The target is a STAS/SEC14 domain-containing protein from Cytophagales, and the sequence used here may be one domain of it. The binding site comprises its N-terminal β-strand, an adjacent helix and the segment that joins them.

Target sequence: MIIIRWQPSTAGLDEETLKSEIKKSLDFILVHKPQRILIDSSNFNFVIAPELQEWFDNEVFIIYPKANVKRKAFLVTSDIFAQVSLQQHINDAKHQTFESAFFDSEEQAMSWLKQEV

Starting design, a 65-residue minibinder: SRRRRLRRLMRGIKRAEFIITNPKGETMPVIVVDDDSDDVFRVFLHALNLKRRNPKMKLEIFLFQ

Here is the predicted structure of the unmutated complex.
């Protein structure tokens, strides 16, 4: 399992620097080839603009199957978790081969990640 | 070889934490390898290569049994 813990200073990054930092984190995932990953964005209210979401779909989400990822938990603040749940669009990419879910509790995220894949 | 000797020294490491600080002094991200396979060596080598290619970057590594 790999855990990526984004620090509070991440909230101040411009988009190009944020993309660069995300790409560096993906290299750790590609090298290790974990079946389970936790992306911890709980230290700040992370908002993904539509243009950044397109970049995620094209450049980031395609990497996870190549790295043998089976489950990806996204740990967010309770404010973001409530917004995602109200929108009812929790990551349903029709062609992805891995499971993805949002959590506002690390304990619940870890319990879900440790299920047999 | 030095690589093979390092791999032997790292046997039994179950968890590693990599604290990456950019040249501005901002920590981002912290990478945690909590590996059921007991082999974090490839990630360790990658982190060392990343530091070598980025000499102004700070890298702190914590290893746990």
């Amino acid at each position: 399992m790999i855990i990526i813990r984004w620090q509070p200073s991440t909230a101040g990054l411009d988009e190009e620097t944020l993309k660069s930092e995300i790409k560096k984190s993906l290299d750790f995932i590609l090298v290790h080839k974990p079946q389970r990953i936790l992306i911890d964005s709980s230290n700040f209210n992370f908002v993904i603009a539509p243009e950044l979401q397109e970049w995620f779909d094209n450049e980031v989400f395609i990497i996870y199957p190549k790295a043998n990822v089976k489950r990806k938990a996204f740990l967010v603040t309770s404010d973001i978790f409530a917004q995602v749940s109200l929108q009812q669009h929790i990551n349903d990419a029709k062609h992805q081969t891995f499971e993805s879910a949002f959590f506002d509790s690390e304990e619940q995220a870890m319990s879900w990640l440790k299920q047999e894949v | 070889s030095r690589r093979r000797r390092l791999r032997r020294l790292m046997r039994g490491i179950k968890r590693a934490e990599f604290i990456i600080t950019n040249p501005k002094g901002e920590t981002m991200p912290v990478i945690v390898v909590d590996d059921d396979s007991d082999d974090v060596f490839r990630v360790f080598l990658h982190a060392l290569n990343l530091k070598r290619r980025n000499p102004k970057m700070k890298l702190e590594i914590f290893l746990f049994q």

All structures and binding effects described here come from computation rather than experiment. In the starting model, the binder's second strand pairs with the target's strand, with backbone hydrogen bonds from binder V30, V32 and D34 to target R5, I3 and M1. The binder's second helix lies against target F28, V31 and H32. Each design applies substitutions to the incumbent, the best binder up to that point.

Design 1, H46R, is predicted to bind far more weakly than the start. On the binder's second helix, the histidine rests against target D27, F28 and V31, whereas arginine keeps only V31. A compact ring probably covers this patch better than a flexible, charged chain does. The starting design remains the incumbent.

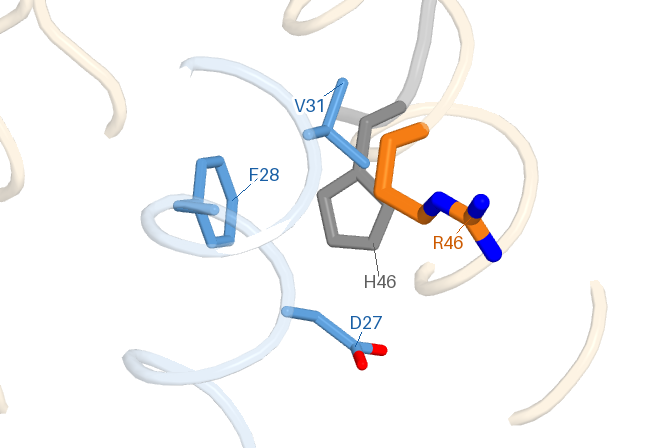
H46R beside target D27, F28 and V31, with the old side chain in gray, the new one in orange and target residues in blue. The close-ups each come from a single predicted structure, whose polar contacts are dashed; the text counts only contacts that most of the models share.

With I31F, design 2 has lower predicted affinity and is set aside. The phenylalanine, on the binder's second strand, retains target I4 and F28 and adds S25, but binder E26 and M28 lose target S9, and binder D35 loses its hydrogen bond to target H32. Fitting the larger ring may disturb both ends of the interface.

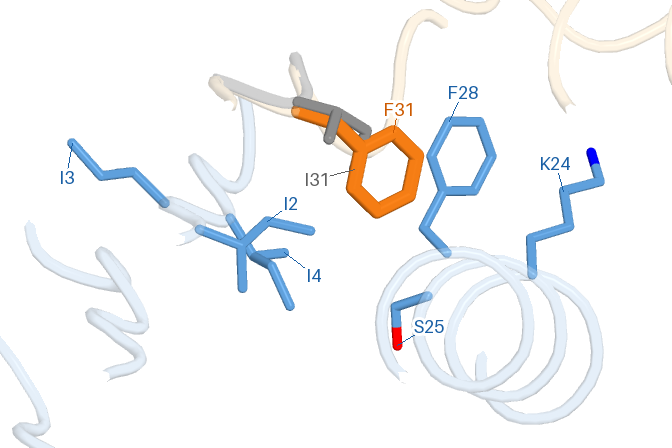
I31F with target I4, S25, F28 and nearby residues.

Design 3 introduces V30Y, and predicted binding is about the same. The backbone hydrogen bond to target R5 survives, although contact with target Q7 is lost. In this pose the position seems to contribute mainly through its backbone. The incumbent is unchanged.

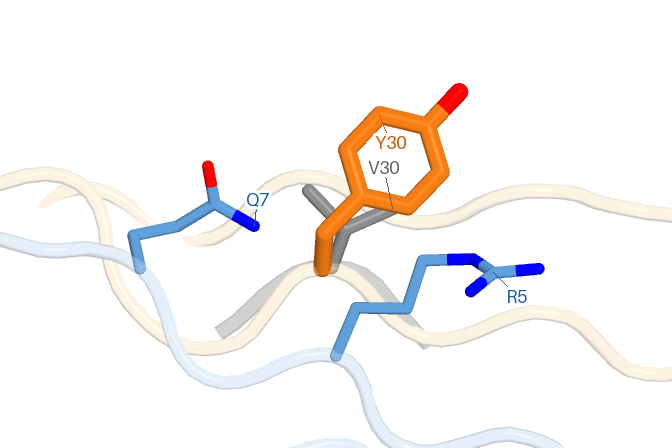
V30Y with target R5 and Q7.

E26G/R42K, in design 4, is predicted to impair binding and is not retained. Glycine in the binder's strand gives up contact with target S9. In the helix, R42 donates hydrogen bonds to the backbone of target V31 and H32, while lysine only grazes V31. Binder T27 also loses its hydrogen bond to target S9. A more flexible strand and the lost arginine bonds are both plausible causes, and they cannot be separated here.

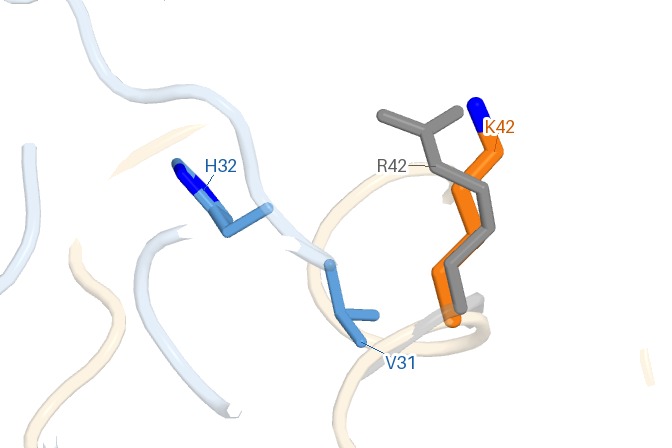
R42K with target V31 and H32.

Design 5, P29I/R42N, is predicted to bind more tightly and becomes the incumbent. Binder P29 contacts target I4 and W6, and its replacement contacts W6 and E21. N42 lacks the arginine's hydrogen bonds, while binder F18 newly reaches target F28. Isoleucine generally suits a β-strand better than proline, which may explain the gain, but neither substitution is tested alone.

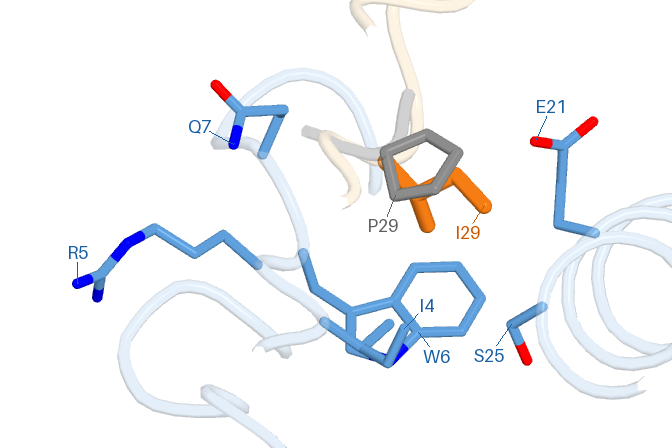
P29I with target I4, W6, E21 and nearby residues.

Predicted affinity is essentially unchanged by V30M in design 6, so valine stays. Methionine keeps the backbone hydrogen bond to target R5 and also leans against that residue. As with tyrosine, the side chain appears to matter little while the strand pairing holds.

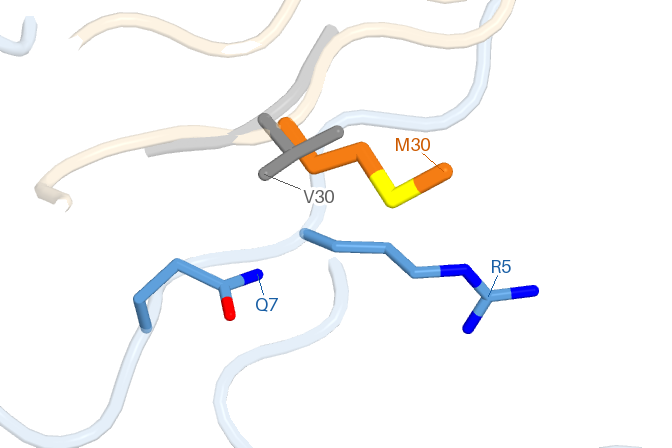
V30M with target R5 and Q7.

Design 7 combines I31F/D35E and is predicted to bind about as well as the incumbent. The binder shifts: position 31 leaves target I4, S25 and F28 to contact target I3 and pair with its backbone, and E35 lacks the aspartate's hydrogen bond to target H32. New links from binder N22 to target E21 and binder K24 to target D14 may offset the losses. Neither substitution is carried forward.

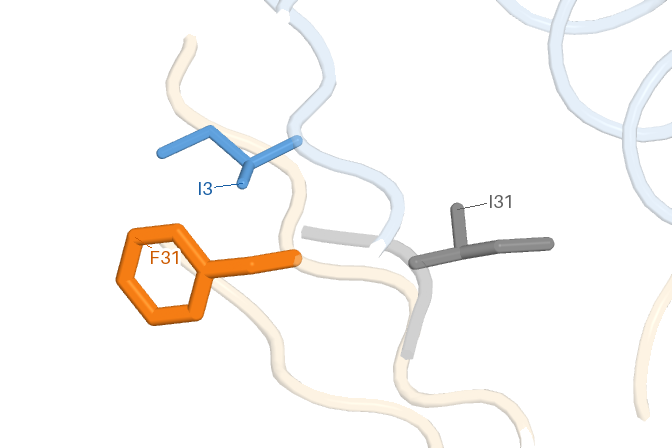
I31F with target I3, the old binder superimposed on the new pose.

Design 8, I29L/I31A, is predicted to bind worse and is dropped. L29 keeps target W6 and exchanges E21 for I4 and S25. Alanine at 31 holds only target F28, where isoleucine also reaches I4 and S25. Removing hydrophobic bulk and two β-branched side chains may loosen the strand's fit, though the share of each substitution is unknown.

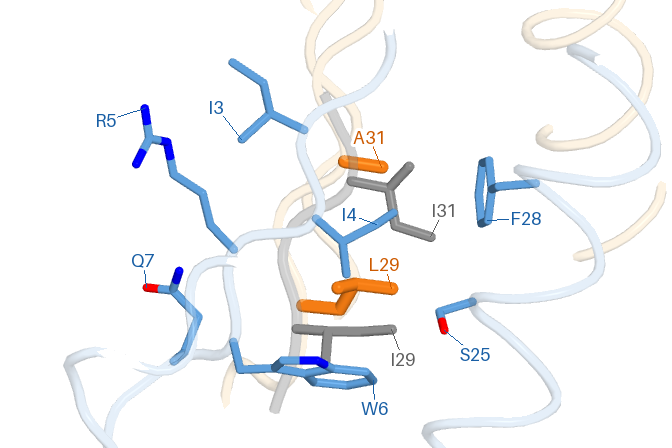
I29L/I31A with target I4, W6, S25, F28 and nearby residues.

For F18R, design 9, predicted affinity is far lower. In the incumbent, this phenylalanine on the binder's first strand touches target F28. The variant cannot be placed reliably on the target, so its contacts are unknown. A charge here plausibly disrupts the hydrophobic cluster or the binder's own fold, and F18 is kept.

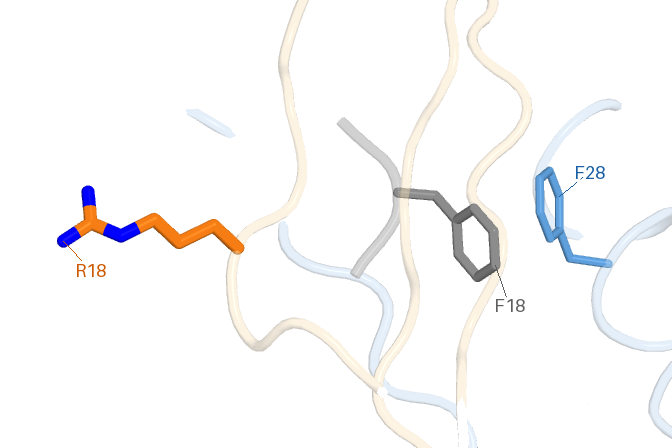
F18R with target F28, the variant superimposed on the earlier design's pose.

Design 10 carries V43I, with no appreciable change in predicted binding. This helix position remains against target F28 and trades target H32 for V31. There seems to be room for an extra methyl group but no benefit from it, and the incumbent stands.

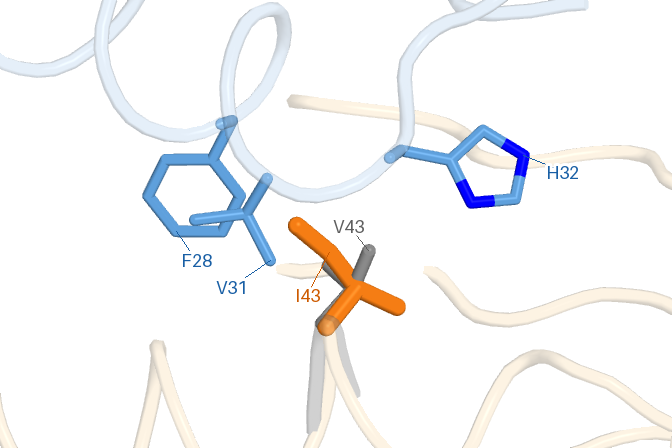
V43I with target F28, V31 and H32.

A47E is predicted to impair binding severely in design 11 and is discarded. Both side chains contact target F28 from the binder's helix, but with glutamate the pose moves, and binder M28 and I29 lose target E21 and W6, respectively. A larger, charged group is probably hard to bury against the aromatic ring.

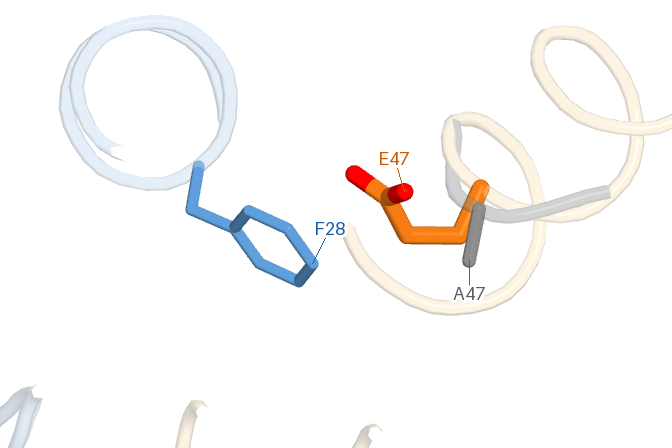
A47E with target F28.

Design 12, E60K, is predicted to bind better and takes over as the incumbent. Neither residue at this position on the binder's third strand makes a lasting target contact. The pose nevertheless changes: binder K24 meets target L13 and forms a salt bridge with D14, while binder F18 leaves target F28 and binder M28 loses its backbone pairing with target Q7. The charge reversal presumably acts indirectly, and the contacts do not show how.

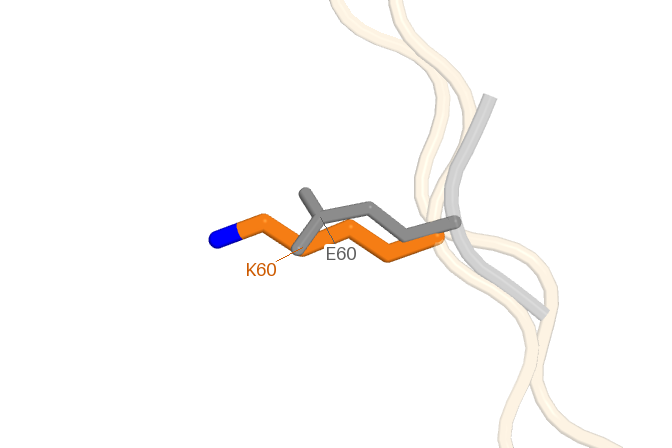
E60K, with no target residue near enough to be drawn.

Predicted affinity is higher with E26A/N42R, making design 13 the incumbent. Strand position 26 exchanges target Q7 for L13, a suitable partner for alanine's methyl group. The restored R42 only brushes target V31 and H32. Binder F18 regains target F28, binder N22 contacts target E21, and binder K24 hydrogen bonds to target T17, while binder T27 loses its bonds to target T10 and E21. Better seating of the turn between the binder's first two strands may contribute, but the substitutions are not isolated. The strand pairing in this model is offset by one residue from the start, with binder I29, I31 and V33 opposite target R5, I3 and M1.

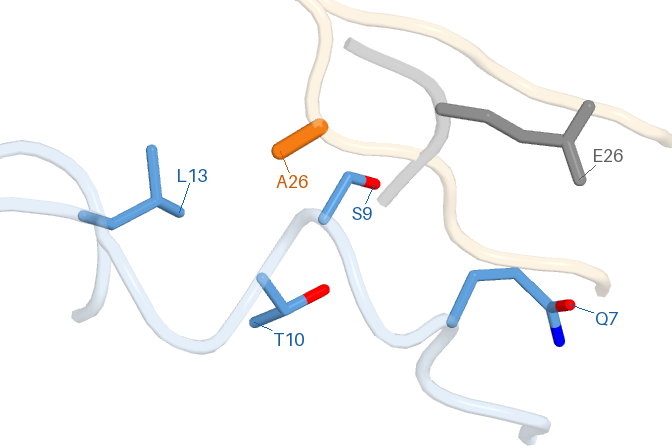
E26A with target Q7, S9, T10 and L13.

In design 14, K24Y leaves predicted binding about level, and lysine is retained. In this binder loop, lysine touches target L13, forms a salt bridge with D14 and hydrogen bonds to T17, whereas tyrosine simply lies against T17. The polar links may be worth little on balance, as is common where water competes for them.

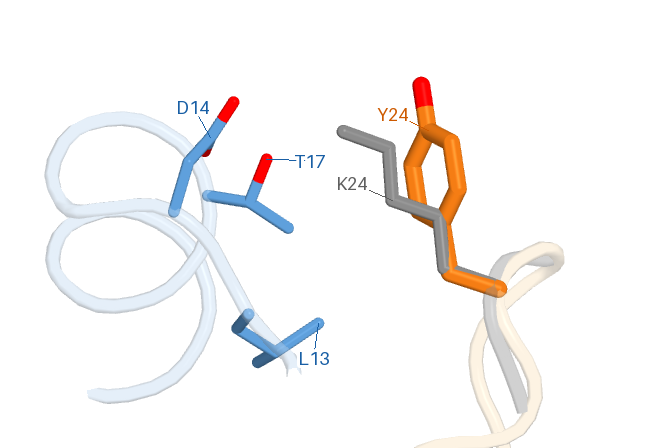
K24Y with target L13, D14 and T17.

Design 15, V43S/A47I, is predicted to bind more weakly and is not adopted. Serine replaces valine's nonpolar contacts with target F28 and H32 by a hydrogen bond to H32. I47 still touches target F28, but binder L50 no longer does, and binder D34 loses its hydrogen bond to target H32. Polarity at 43, crowding at 47 or both may spoil the helix's fit.

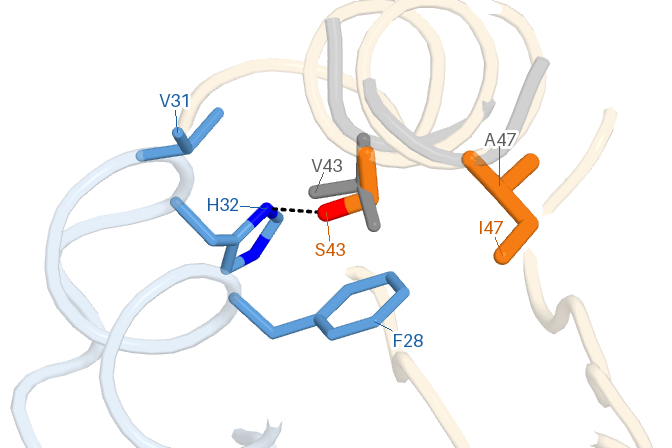
V43S/A47I with target F28, V31 and H32.

I31Y/L50I lowers predicted affinity in design 16, leaving the incumbent in place. Y31 preserves the backbone bond to target I3 and the contacts with I3 and R5, and I50 remains on target F28. The losses lie elsewhere, between binder F18 and target F28 and between binder V32 and target H32. This suggests that one or both new shapes displace neighbouring residues.

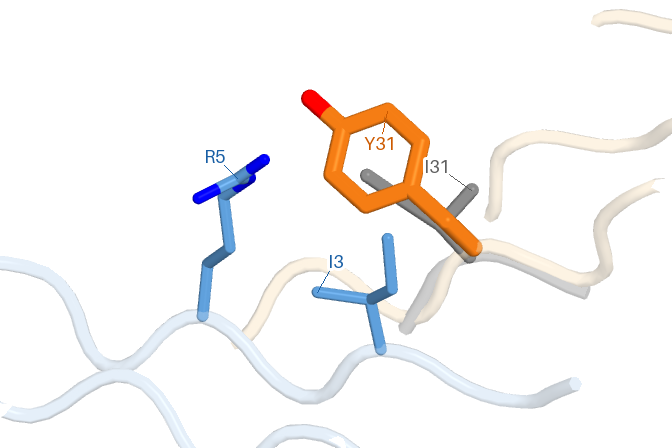
I31Y with target I3 and R5.

Design 17, V33G/K51H, is predicted to bind far worse and is rejected. Glycine loses the valine's backbone hydrogen bond to target M1, while helix position 51 has no persistent target contact before or after. Binder K24 also loses its links to target D14 and T17. Glycine may let the end of the paired strand fray, although an effect of H51 cannot be excluded.

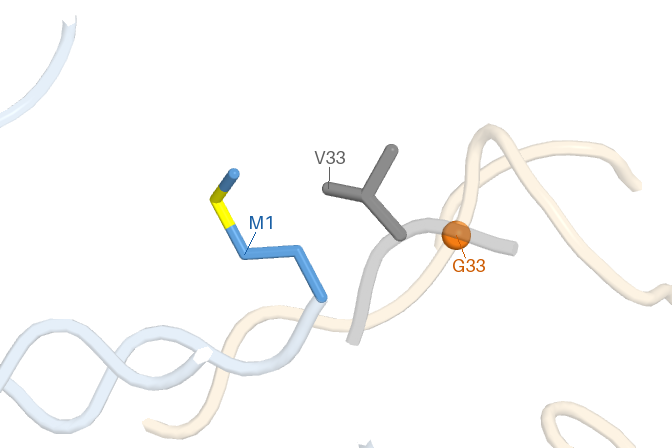
V33G with target M1.

With V30I, design 18 is predicted to bind much like the incumbent, which is kept. In the present register, valine contacts target I4 and F28, and isoleucine contacts S25 and F28. Binder M28 meanwhile loses target I4 and S25, so the added bulk appears to redistribute contacts without a net gain.

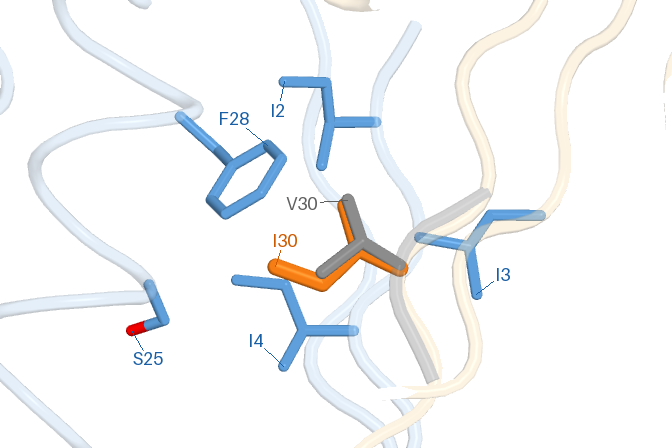
V30I with target I4, S25, F28 and nearby residues.

The best design overall is design 13, which has a confidently modelled interface and is predicted to bind far more tightly than the start. Its net substitutions are E26A/P29I/E60K, since position 42 has returned to arginine.

Final sequence: SRRRRLRRLMRGIKRAEFIITNPKGATMIVIVVDDDSDDVFRVFLHALNLKRRNPKMKLKIFLFQ

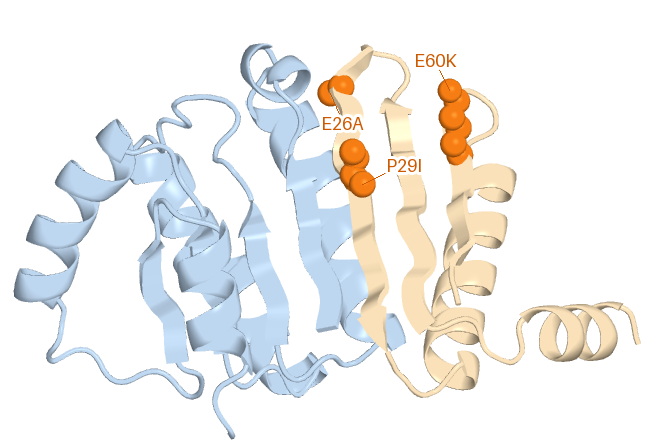
The final complex, with the target in pale blue, the binder in pale orange and side chains that differ from the start as orange spheres.

The predictions favor a binder that extends the target's N-terminal strand and surrounds target F28 with largely nonpolar side chains. Binder positions 27, 29, 31 and 33 pair with the backbone of target Q7, R5, I3 and M1, and β-branched threonine, isoleucine and valine suit them. Between these, hydrophobic M28, V30 and V32 cover target W6, I4 and I2. Around target F28, the favored binder residues are an aromatic F18, aliphatic I20, V43 and L50, a histidine at 46 and a small alanine at 47. At the periphery, binder A26 meets target L13, binder N22 bonds to target E21, and position 24 accepts lysine or tyrosine. Away from the interface, lysine is preferred to glutamate at binder position 60.

The clearest things to avoid are long, charged side chains at binder positions 18, 46 and 47, each of which alone sharply lowers predicted affinity. Aromatic residues at 31 bring no predicted gain. Glycine in the pairing strand, alanine at 31, and serine at 43 with isoleucine at 47 also appear unfavorable, although that evidence comes only from combined substitutions.